The target is a tail protein from a viral metagenome, possibly just one domain of it: MPIYASPLRSDVAYMIDDQPIVFHRYILITGDGVDTGNSWQWNASYKGRIDPLGQNVWFSQKNVLGETAKRVYTVLLPYTAVGLDTGDKMELYTIGGVSRGTFTVLYVDEYYDSSGSAWKVEANVERWQG

The starting binder is an antibody Fv: VH: QVQLVQSGAEVKKPGSSVKVSCKASGGSFNNYQIIWVRQAPGQGLEWMGRIIPILNIVNYAQKFQGRVTITADKSTTTAYMELSSLRSEDTAVYYCARSTLSRRKPGFADWGQGTLVTVSS VL: DIQMTQSPSTLSASVGDRVTITCRASQSISNYLAWYQQKPGKAPKLLIYKASNLQSGVPSRFSGSGSGTEFTLTISSLQPDDFATYYCQQSYQRLSTFGQGTKLEIK

The two are predicted to dock like this:
Amino acid sequence: MPIYASPLRSDVAYMIDDQPIVFHRYILITGDGVDTGNSWQWNASYKGRIDPLGQNVWFSQKNVLGETAKRVYTVLLPYTAVGLDTGDKMELYTIGGVSRGTFTVLYVDEYYDSSGSAWKVEANVERWQG
Amino acid sequence: QVQLVQSGAEVKKPGSSVKVSCKASGGSFNNYQIIWVRQAPGQGLEWMGRIIPILNIVNYAQKFQGRVTITADKSTTTAYMELSSLRSEDTAVYYCARSTLSRRKPGFADWGQGTLVTVSS
Amino acid sequence: DIQMTQSPSTLSASVGDRVTITCRASQSISNYLAWYQQKPGKAPKLLIYKASNLQSGVPSRFSGSGSGTEFTLTISSLQPDDFATYYCQQSYQRLSTFGQGTKLEIK
């Protein structure tokens, strides 16, 4: 078990190791990220955690324009995930290599202690239907 | 070009509430946050709170917690800020602003025209 | 909350001068700092994002620098249009804050 300089980083590592998932991050290098013709490049991989039931935020509102409900998941990542950003893709696998699908990053919170050291990254993601 | 168009000026009595609207015209609500900022006469800018409509995430500055409510209606691309228990110190111009959710380009690039709220006894 | 302190509060300068405005954060905010210009009766205008990145449409005489707790906005050759109030703003955490402002006046 790695020894971290910050107790907060150790707490995050403990929570991740309870239900670990492998995240492979891809960043857009060509295209607009919306349509076909995009080119994605692997950037980094992390051991992290995803809420298996998803975040409790549901957009199930009916509207005249036919918008559909979307399920949003909360992801917990180590401080080394600083730099993750909206629009990135992540491929998720169990430790045993079973695919859990591909997700689009919607929002990222970076957490810093009072000395300015990063200790946690949280993200909101949705399943990508690509 | 997105335009953020706010509701008109209001005059309010102490103890009442005000609800200011902010409509995004020519742009999308999706993948953005809407921020509320106020400015009392002769004073600086004061961040009040924000909403991320697609995530239904709302955060308030501690000073306004309990008095401010920020909401959004995606079908009309309109955000709202309601401030209750008004006092004379709440006399200010209230702005809405828009920012992307991406950390690569933070900052409030799009602003509404401002709404003057006057609280007089 | 993270406090943002600007200096000076008021600055008198002439057209053509090089001017510098500083902003100090009460804790490290990495490079998550923006600069705004505001003229009377108008909404603020974004000048610089992420400490040193010039917003589209902003003249190149504006520049920003710094990281951590100290940040600087520089106008290399002051123009008549630059007399305004300037604000720094941290976007480090989900709860943002502004500095108190620096009023740039004609000498």
């Amino acid at each position: 078990m790695p020894i971290y300089a910050s107790p907060l980083r150790s707490d995050v590592a403990y929570m991740i190791d309870d239900q670990p998932i492998v995240f492979h991050r891809y960043i857009l290098i060509t295209g607009d990220g919306v349509d076909t013709g995009n080119s994605w490049q692997w950037n980094a991989s992390y051991k992290g955690r995803i809420d298996p039931l998803g975040q409790n935020v549901w957009f199930s509102q009916k509207n005249v324009l036919g918008e559909t409900a979307k399920r949003v998941y909360t992801v917990l990542l180590p401080y080394t995930a600083v730099g993750l950003d909206t629009g990135d893709k992540m491929e998720l696998y169990t430790i045993g290599g079973v695919s859990r699908g591909t997700f689009t990053v919607l929002y990222v919170d970076e957490y810093y202690d009072s000395s300015g050291s990063a200790w946690k990254v949280e993200a909101n993601v949705e399943r990508w239907q690509g | 070009q997105v335009q953020l168009v706010q509701s008109g000026a209001e005059v309010k009595k102490p103890g009442s509430s005000v609800k200011v609207s902010c409509k995004a015209s020519g742009g999308s609500f999706n993948n953005y946050q809407i921020i509320w900022v106020r400015q009392a006469p002769g004073q600086g800018l004061e961040w009040m709170g924000r909403i991320i409509p697609i995530l239904n995430i709302v955060n308030y500055a501690q000073k306004f917690q309990g008095r401010v409510t920020i909401t959004a209606d995606k079908s009309t691309t309109t955000a709202y800020m309601e401030l209750s228990s008004l006092r004379s110190e709440d006399t200010a111009v209230y702005y809405c602003a828009r920012s992307t959710l991406s950390r690569r380009k933070p900052g409030f690039a799009d602003w509404g025209q401002g709404t003057l709220v006057t609280v007089s006894s | 909350d993270i406090q943002m302190t600007q200096s000076p509060s008021t600055l008198s300068a002439s057209v053509g001068d090089r001017v510098t405005i500083t902003c100090r954060a009460s804790q490290s905010i990495s490079n998550y700092l923006a600069w705004y210009q505001q003229k009377p009766g108008k909404a603020p205008k974004l000048l610089i994002y992420k400490a040193s990145n010039l917003q589209s449409g902003v003249p190149s005489r504006f520049s920003g620098s710094g990281s951590g707790t100290e940040f600087t906005l520089t106008i290399s050759s002051l123009q008549p249009d630059d007399f305004a109030t300037y604000y720094c703003q941290q976007s480090y955490q989900r709860l943002s804050t502004f500095g108190q402002g620096t009023k740039l006046e004609i000498k």

The site centers on the target strand from L106 to Y112, where hydrophobic side chains lie beside the acidic D109 and E110, and on a nearby acidic stretch containing D85 and D88. Binder residues are marked HC (heavy chain) or LC (light chain) and numbered sequentially along each chain; unmarked residues belong to the target.

Every structure and binding effect here is a computed estimate, presumably sensible but never measured. Each candidate is compared with the parent sequence, the best design up to that point.

What happens with HC I54->L and LC Y92->D?

Prediction: Affinity is essentially unchanged, and the parent sequence stays. HC I54 in CDR-H2 rests on F59, whereas leucine only grazes V57 and L106. In CDR-L3, aspartate gives up the contact LC Y92 makes with Y112. The binder shifts, and the contacts do not explain why these losses cost so little.

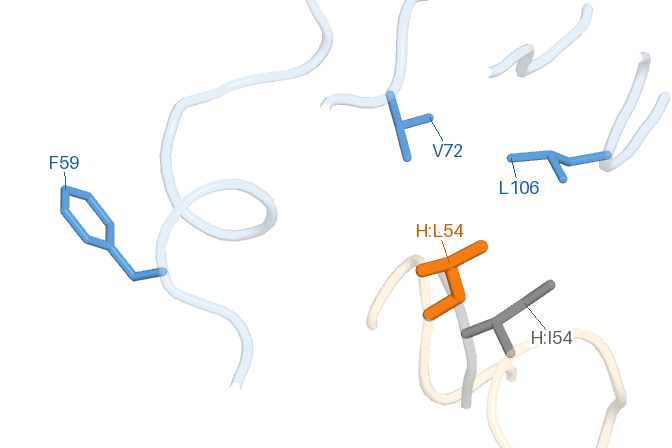
HC I54->L near F59, V72 and L106, with the old side chain gray, the new one orange and target residues blue. Throughout, dashed lines are the polar contacts of just the one model drawn; the text follows the consensus of the predictions, so the two can differ.

How does the binder fare with HC I54->V and HC L55->M?

Prediction: It is expected to be a far weaker binder, with no reliable placement on the target. HC L55 normally nestles against V72, Y107 and N124. Shortening its neighbor while swapping in a flexible methionine may loosen this largely hydrophobic fit.

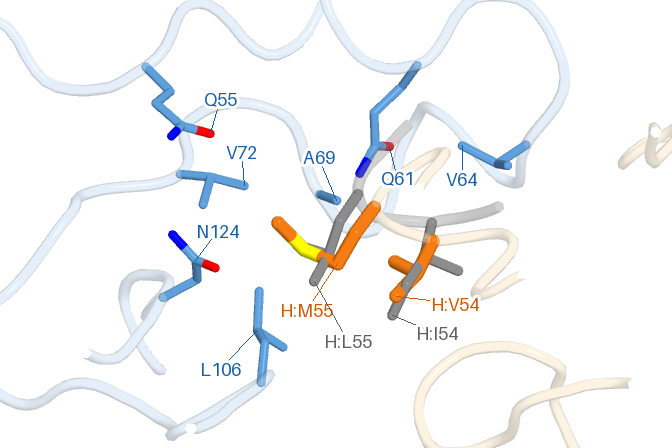
HC I54->V and HC L55->M, with V72, L106 and N124 among the surrounding residues.

What about HC R103->E with HC R104->F, in CDR-H3?

Prediction: Affinity is far lower, and the binding position becomes uncertain. In the parent sequence, HC R103 forms a salt bridge with E110, and HC R104 pairs with D85 and D88. Reversing one charge and removing the other probably leaves the loop mismatched to this acidic surface.

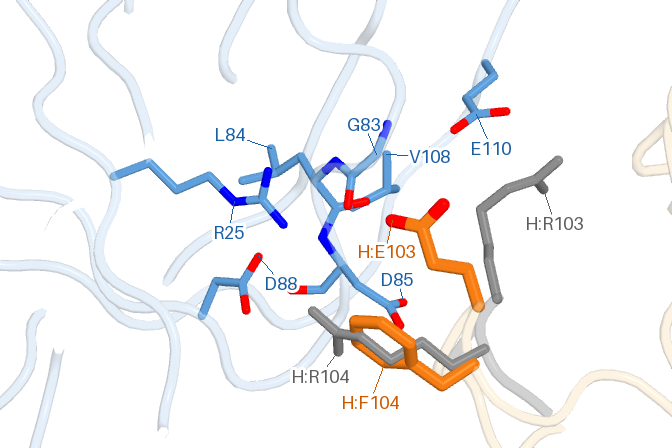
HC R103->E and HC R104->F laid onto the parent's pose, near D85, D88 and E110.

What do HC L55->E and HC N56->W do?

Prediction: They are expected to hurt badly, and no dependable complex emerges. Glutamate brings a charge to where leucine meets V72 and Y107, while bulky tryptophan replaces an asparagine that just brushes V57. Either could be the problem.

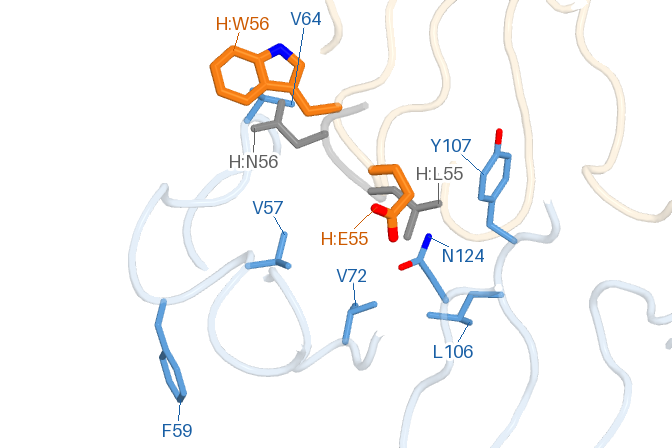
HC L55->E and HC N56->W beside V57, V72, Y107 and N124.

How do HC I54->Y and LC Y92->L compare?

Prediction: This candidate is expected to bind better and becomes the parent sequence. The binder shifts, and HC Y54 trades the F59 contact for packing on L106 and a hydrogen bond to E126, a combination suited to a ring tipped with a hydroxyl. LC L92 keeps the contact with Y112, and LC Q93 gains a hydrogen bond to that residue's backbone. Both mutations may contribute.

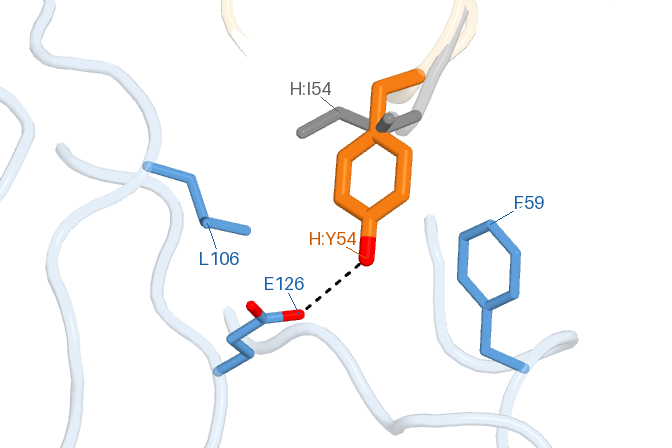
HC I54->Y with F59, L106 and E126.

What follows from HC I57->V and HC L101->Y?

Prediction: The candidate scores far below the parent sequence. HC I57 in CDR-H2 leans on Y107, and the shorter valine loses that contact. In CDR-H3, tyrosine touches both L106 and Y107 but lacks the backbone hydrogen bond that HC L101 makes to T86, suggesting that the larger ring displaces the loop.

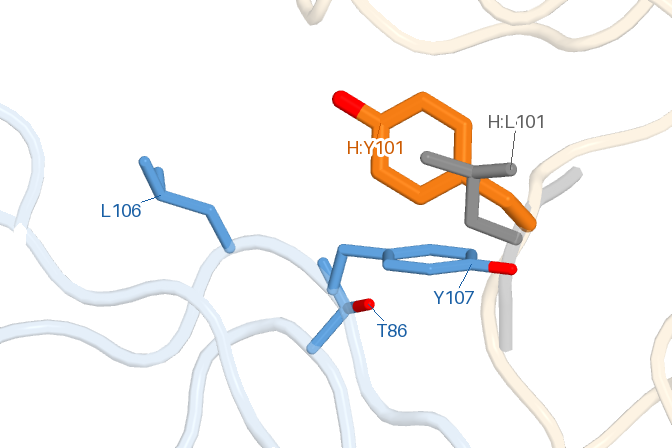
HC L101->Y near T86, L106 and Y107.

And if HC L101->Y is paired with HC Y54->N?

Prediction: Binding is expected to be much weaker. Asparagine makes no lasting contact, forfeiting L106 and E126, and HC Y101 touches Y107 but again misses the bond to T86. The binder shifts and picks up contacts elsewhere, including HC L55 on L106, but HC I57 leaves Y107.

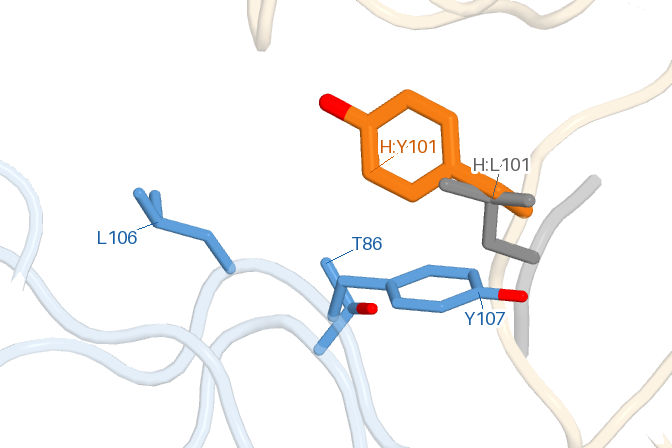
HC L101->Y in this candidate, alongside T86, L106 and Y107.

What is the effect of HC Y54->L with LC L92->Y?

Prediction: Affinity is much lower. Leucine only skims F59 and L106 and has no hydroxyl to offer E126. LC Y92 still lies against Y112, but LC Q93 loses its hold on that residue. Both positions may play a part in the drop.

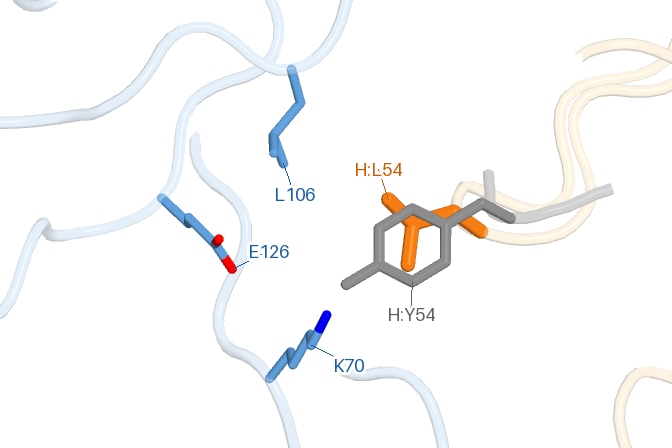
HC Y54->L among K70, L106 and E126.

How does CDR-H3 respond to HC L101->F and HC R104->Y?

Prediction: The pair is expected to hurt greatly, leaving no trustworthy binding arrangement. Phenylalanine may crowd the space leucine fills beside Y107, and tyrosine cannot supply the positive charge that arginine presents to D85 and D88.

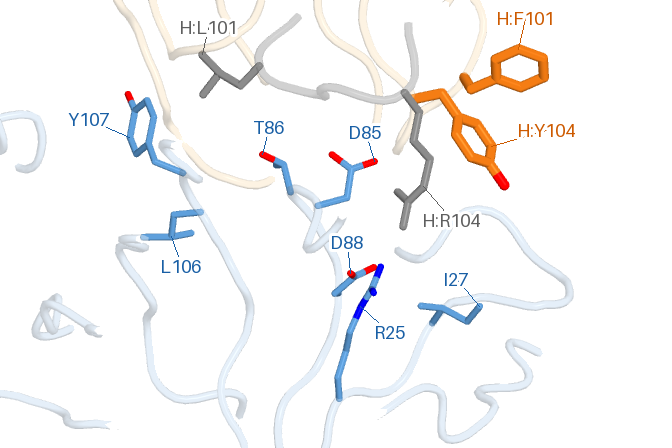
HC L101->F and HC R104->Y near D85, T86, D88 and Y107.

What comes of HC I52->V and HC R104->G?

Prediction: The candidate is expected to bind far worse and finds no clear place on the target. Valine trims a CDR-H2 side chain that sits against Y107. Glycine removes the charge facing D85 and D88 and may also make CDR-H3 floppier.

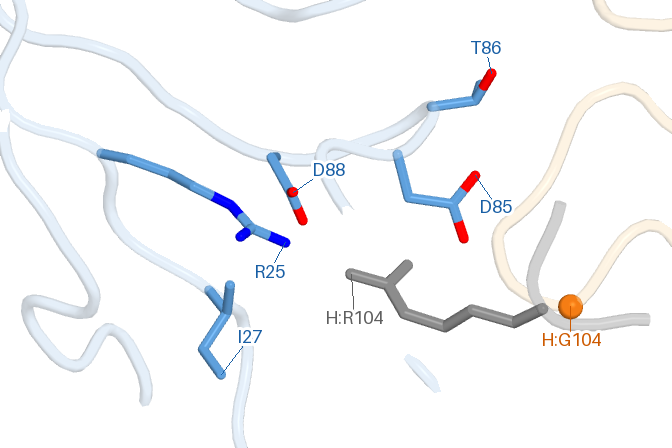
HC R104->G with R25, D85, T86 and D88.

Where do HC I57->F and LC R94->H leave the design?

Prediction: It scores about level with the parent sequence, which is retained. The binder shifts, with phenylalanine keeping the Y107 contact and also reaching N63 and N124. Histidine in CDR-L3 loses the salt bridge from LC R94 to D109, and LC Q93 lets go of Y112. Gains and losses may cancel.

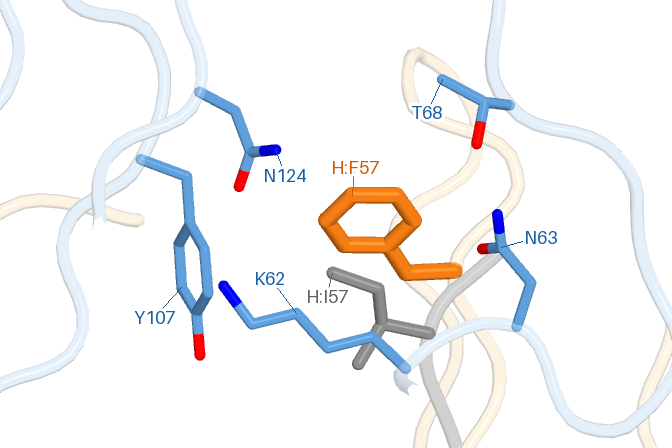
HC I57->F beside N63, Y107 and N124.

What happens when HC Y54->L accompanies HC R103->P?

Prediction: A much weaker binder is expected. Leucine retains L106 but loses the bond to E126. Proline touches D85 and V108, yet has neither a charge for E110 nor a backbone NH to donate. The binder shifts, and CDR-H3 loses its backbone hydrogen bonds to D85 and T86, which new CDR-L1 contacts apparently cannot offset.

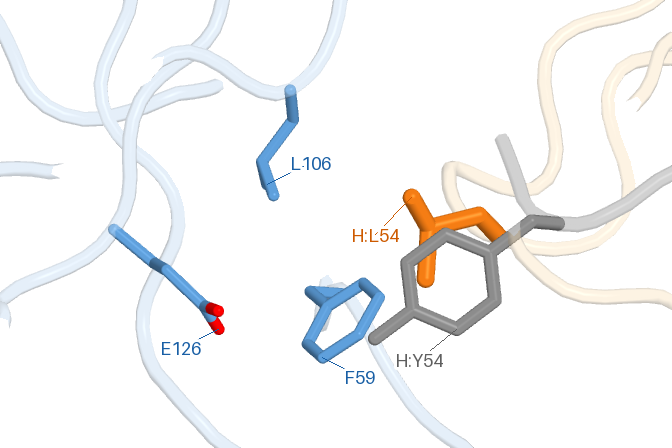
HC Y54->L shown with F59, L106 and E126.

How about HC R50->Y together with LC R94->Y?

Prediction: Affinity falls steeply, and the complex cannot be modelled with confidence. The mutations remove the arginine in CDR-H2 that hydrogen bonds to Y107 and the one that pairs with D109. Histidine at LC 94 was tolerated in another pairing, so the loss of HC R50 or the bulk of the tyrosines may matter more than that salt bridge.

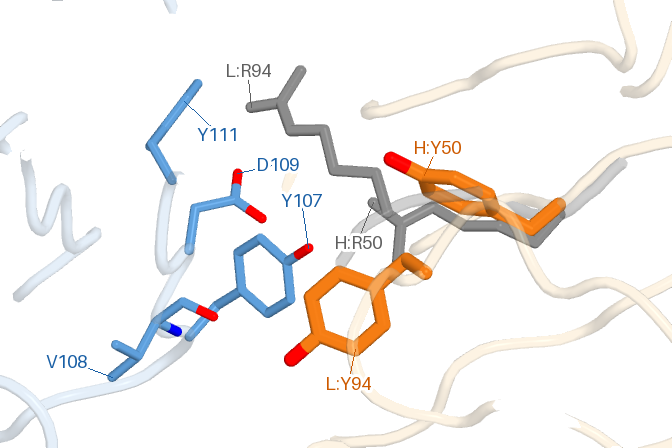
HC R50->Y and LC R94->Y laid onto the parent's pose, near Y107, D109 and Y111.

What do HC L101->Y and HC R103->G bring?

Prediction: This candidate scores far below the parent sequence, with no convincing docked position. A large ring again replaces the leucine next to T86 and Y107, while glycine eliminates the salt bridge to E110. Together they probably unsettle CDR-H3.

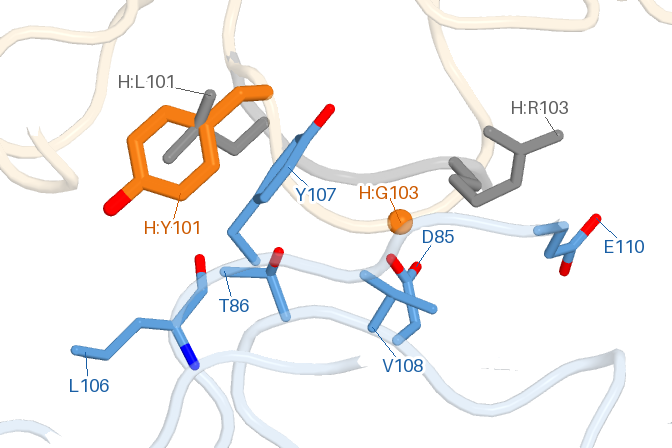
HC L101->Y and HC R103->G placed on the parent's pose, beside D85, T86, Y107 and E110.

What is the outcome of HC R104->K and LC Y32->F?

Prediction: Little change in affinity is expected, and the parent sequence stands. Lysine only brushes D85, without arginine's salt bridges to D85 and D88, so a positive charge near these acids may be enough. In CDR-L1, phenylalanine grazes E110 just as tyrosine does.

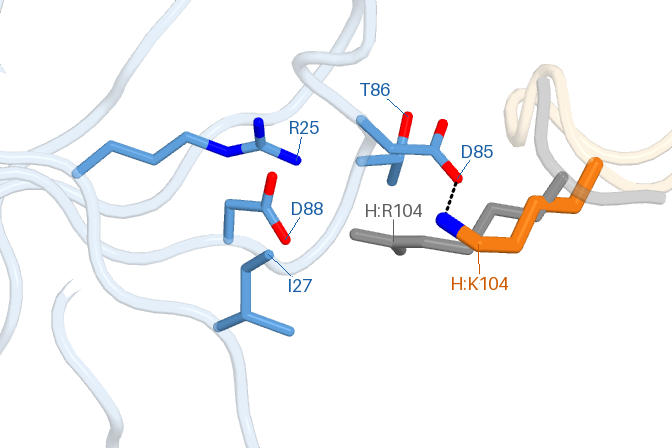
HC R104->K near R25, D85 and D88.

How do LC Y32->R and LC L92->N perform?

Prediction: The candidate is expected to bind worse. Arginine settles against Y112 rather than pairing with E110. Asparagine gives up leucine's packing on Y112 for glancing contacts with D109 and E110, and LC Q93 loses Y112 too. Polar side chains may suit this aromatic residue less well, though the earlier pair containing LC Y92->D was neutral.

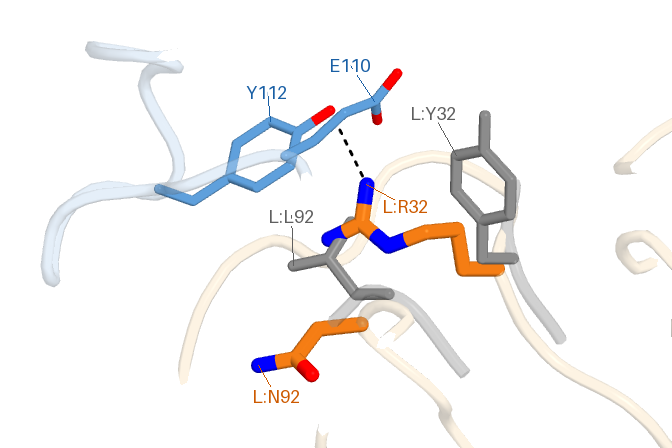
LC Y32->R and LC L92->N with E110 and Y112.

What results from LC S30->V and LC S91->D?

Prediction: Affinity is higher, and this candidate becomes the parent sequence. Neither serine makes a steady target contact. Valine in CDR-L1 adds nonpolar packing on Y112 and G116, while LC Q27 meets S114 and LC S28 forms a backbone-to-backbone hydrogen bond with it, although LC Q93 leaves Y112. The aspartate in CDR-L3 stays clear of the target, but an indirect contribution cannot be excluded.

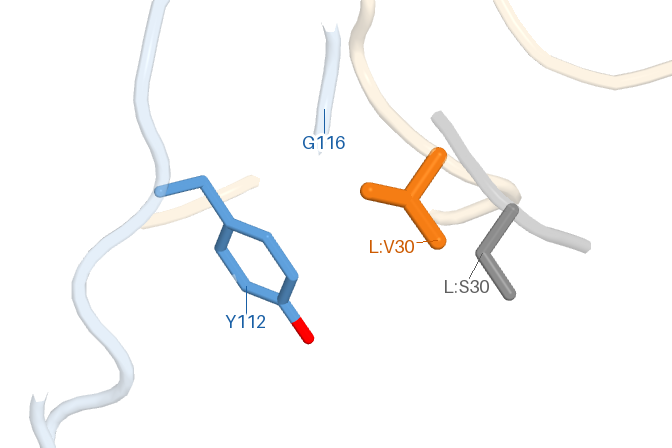
LC S30->V next to Y112 and G116.

The best design overall carries HC I54->Y, LC S30->V, LC S91->D and LC Y92->L. It is predicted to bind far better than the start, with moderate confidence in the modelled interface.

Its sequence is: VH: QVQLVQSGAEVKKPGSSVKVSCKASGGSFNNYQIIWVRQAPGQGLEWMGRIIPYLNIVNYAQKFQGRVTITADKSTTTAYMELSSLRSEDTAVYYCARSTLSRRKPGFADWGQGTLVTVSS VL: DIQMTQSPSTLSASVGDRVTITCRASQSIVNYLAWYQQKPGKAPKLLIYKASNLQSGVPSRFSGSGSGTEFTLTISSLQPDDFATYYCQQDLQRLSTFGQGTKLEIK

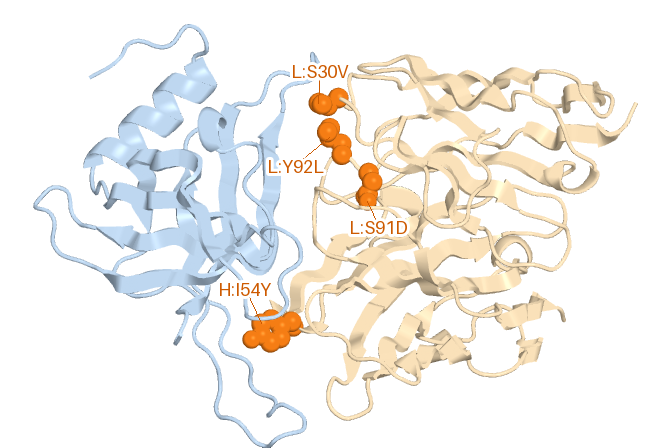
The final complex, with the target pale blue, the binder pale orange and the side chains that differ from the start as orange spheres.

What does this target want from a binder?

The predictions favor hydrophobic side chains around Y107, supplied by HC I52, HC L55, HC I57 and HC L101, along with a hydrogen bond from HC R50. Tyrosine at HC 54 suits the adjoining surface, where it can both pack on L106 and bond to E126.

The acidic residues appear to want positive partners: HC R103 for E110, and arginine or lysine at HC 104 near D85 and D88. CDR-H3 also anchors its backbone to D85 and T86. LC R94 pairs with D109, though that bridge looks more negotiable. Around Y112, the favored design places nonpolar LC V30 and LC L92 and aromatic LC Y32, with CDR-L1 reaching the S114 to G116 loop.

The predictions argue against aromatic rings at HC 101, losing the positive charge at HC 103 or HC 104, replacing HC L55 or HC Y54, and trimming the CDR-H2 isoleucines to valine. Every mutation was tested as part of a pair, so these preferences remain inferences.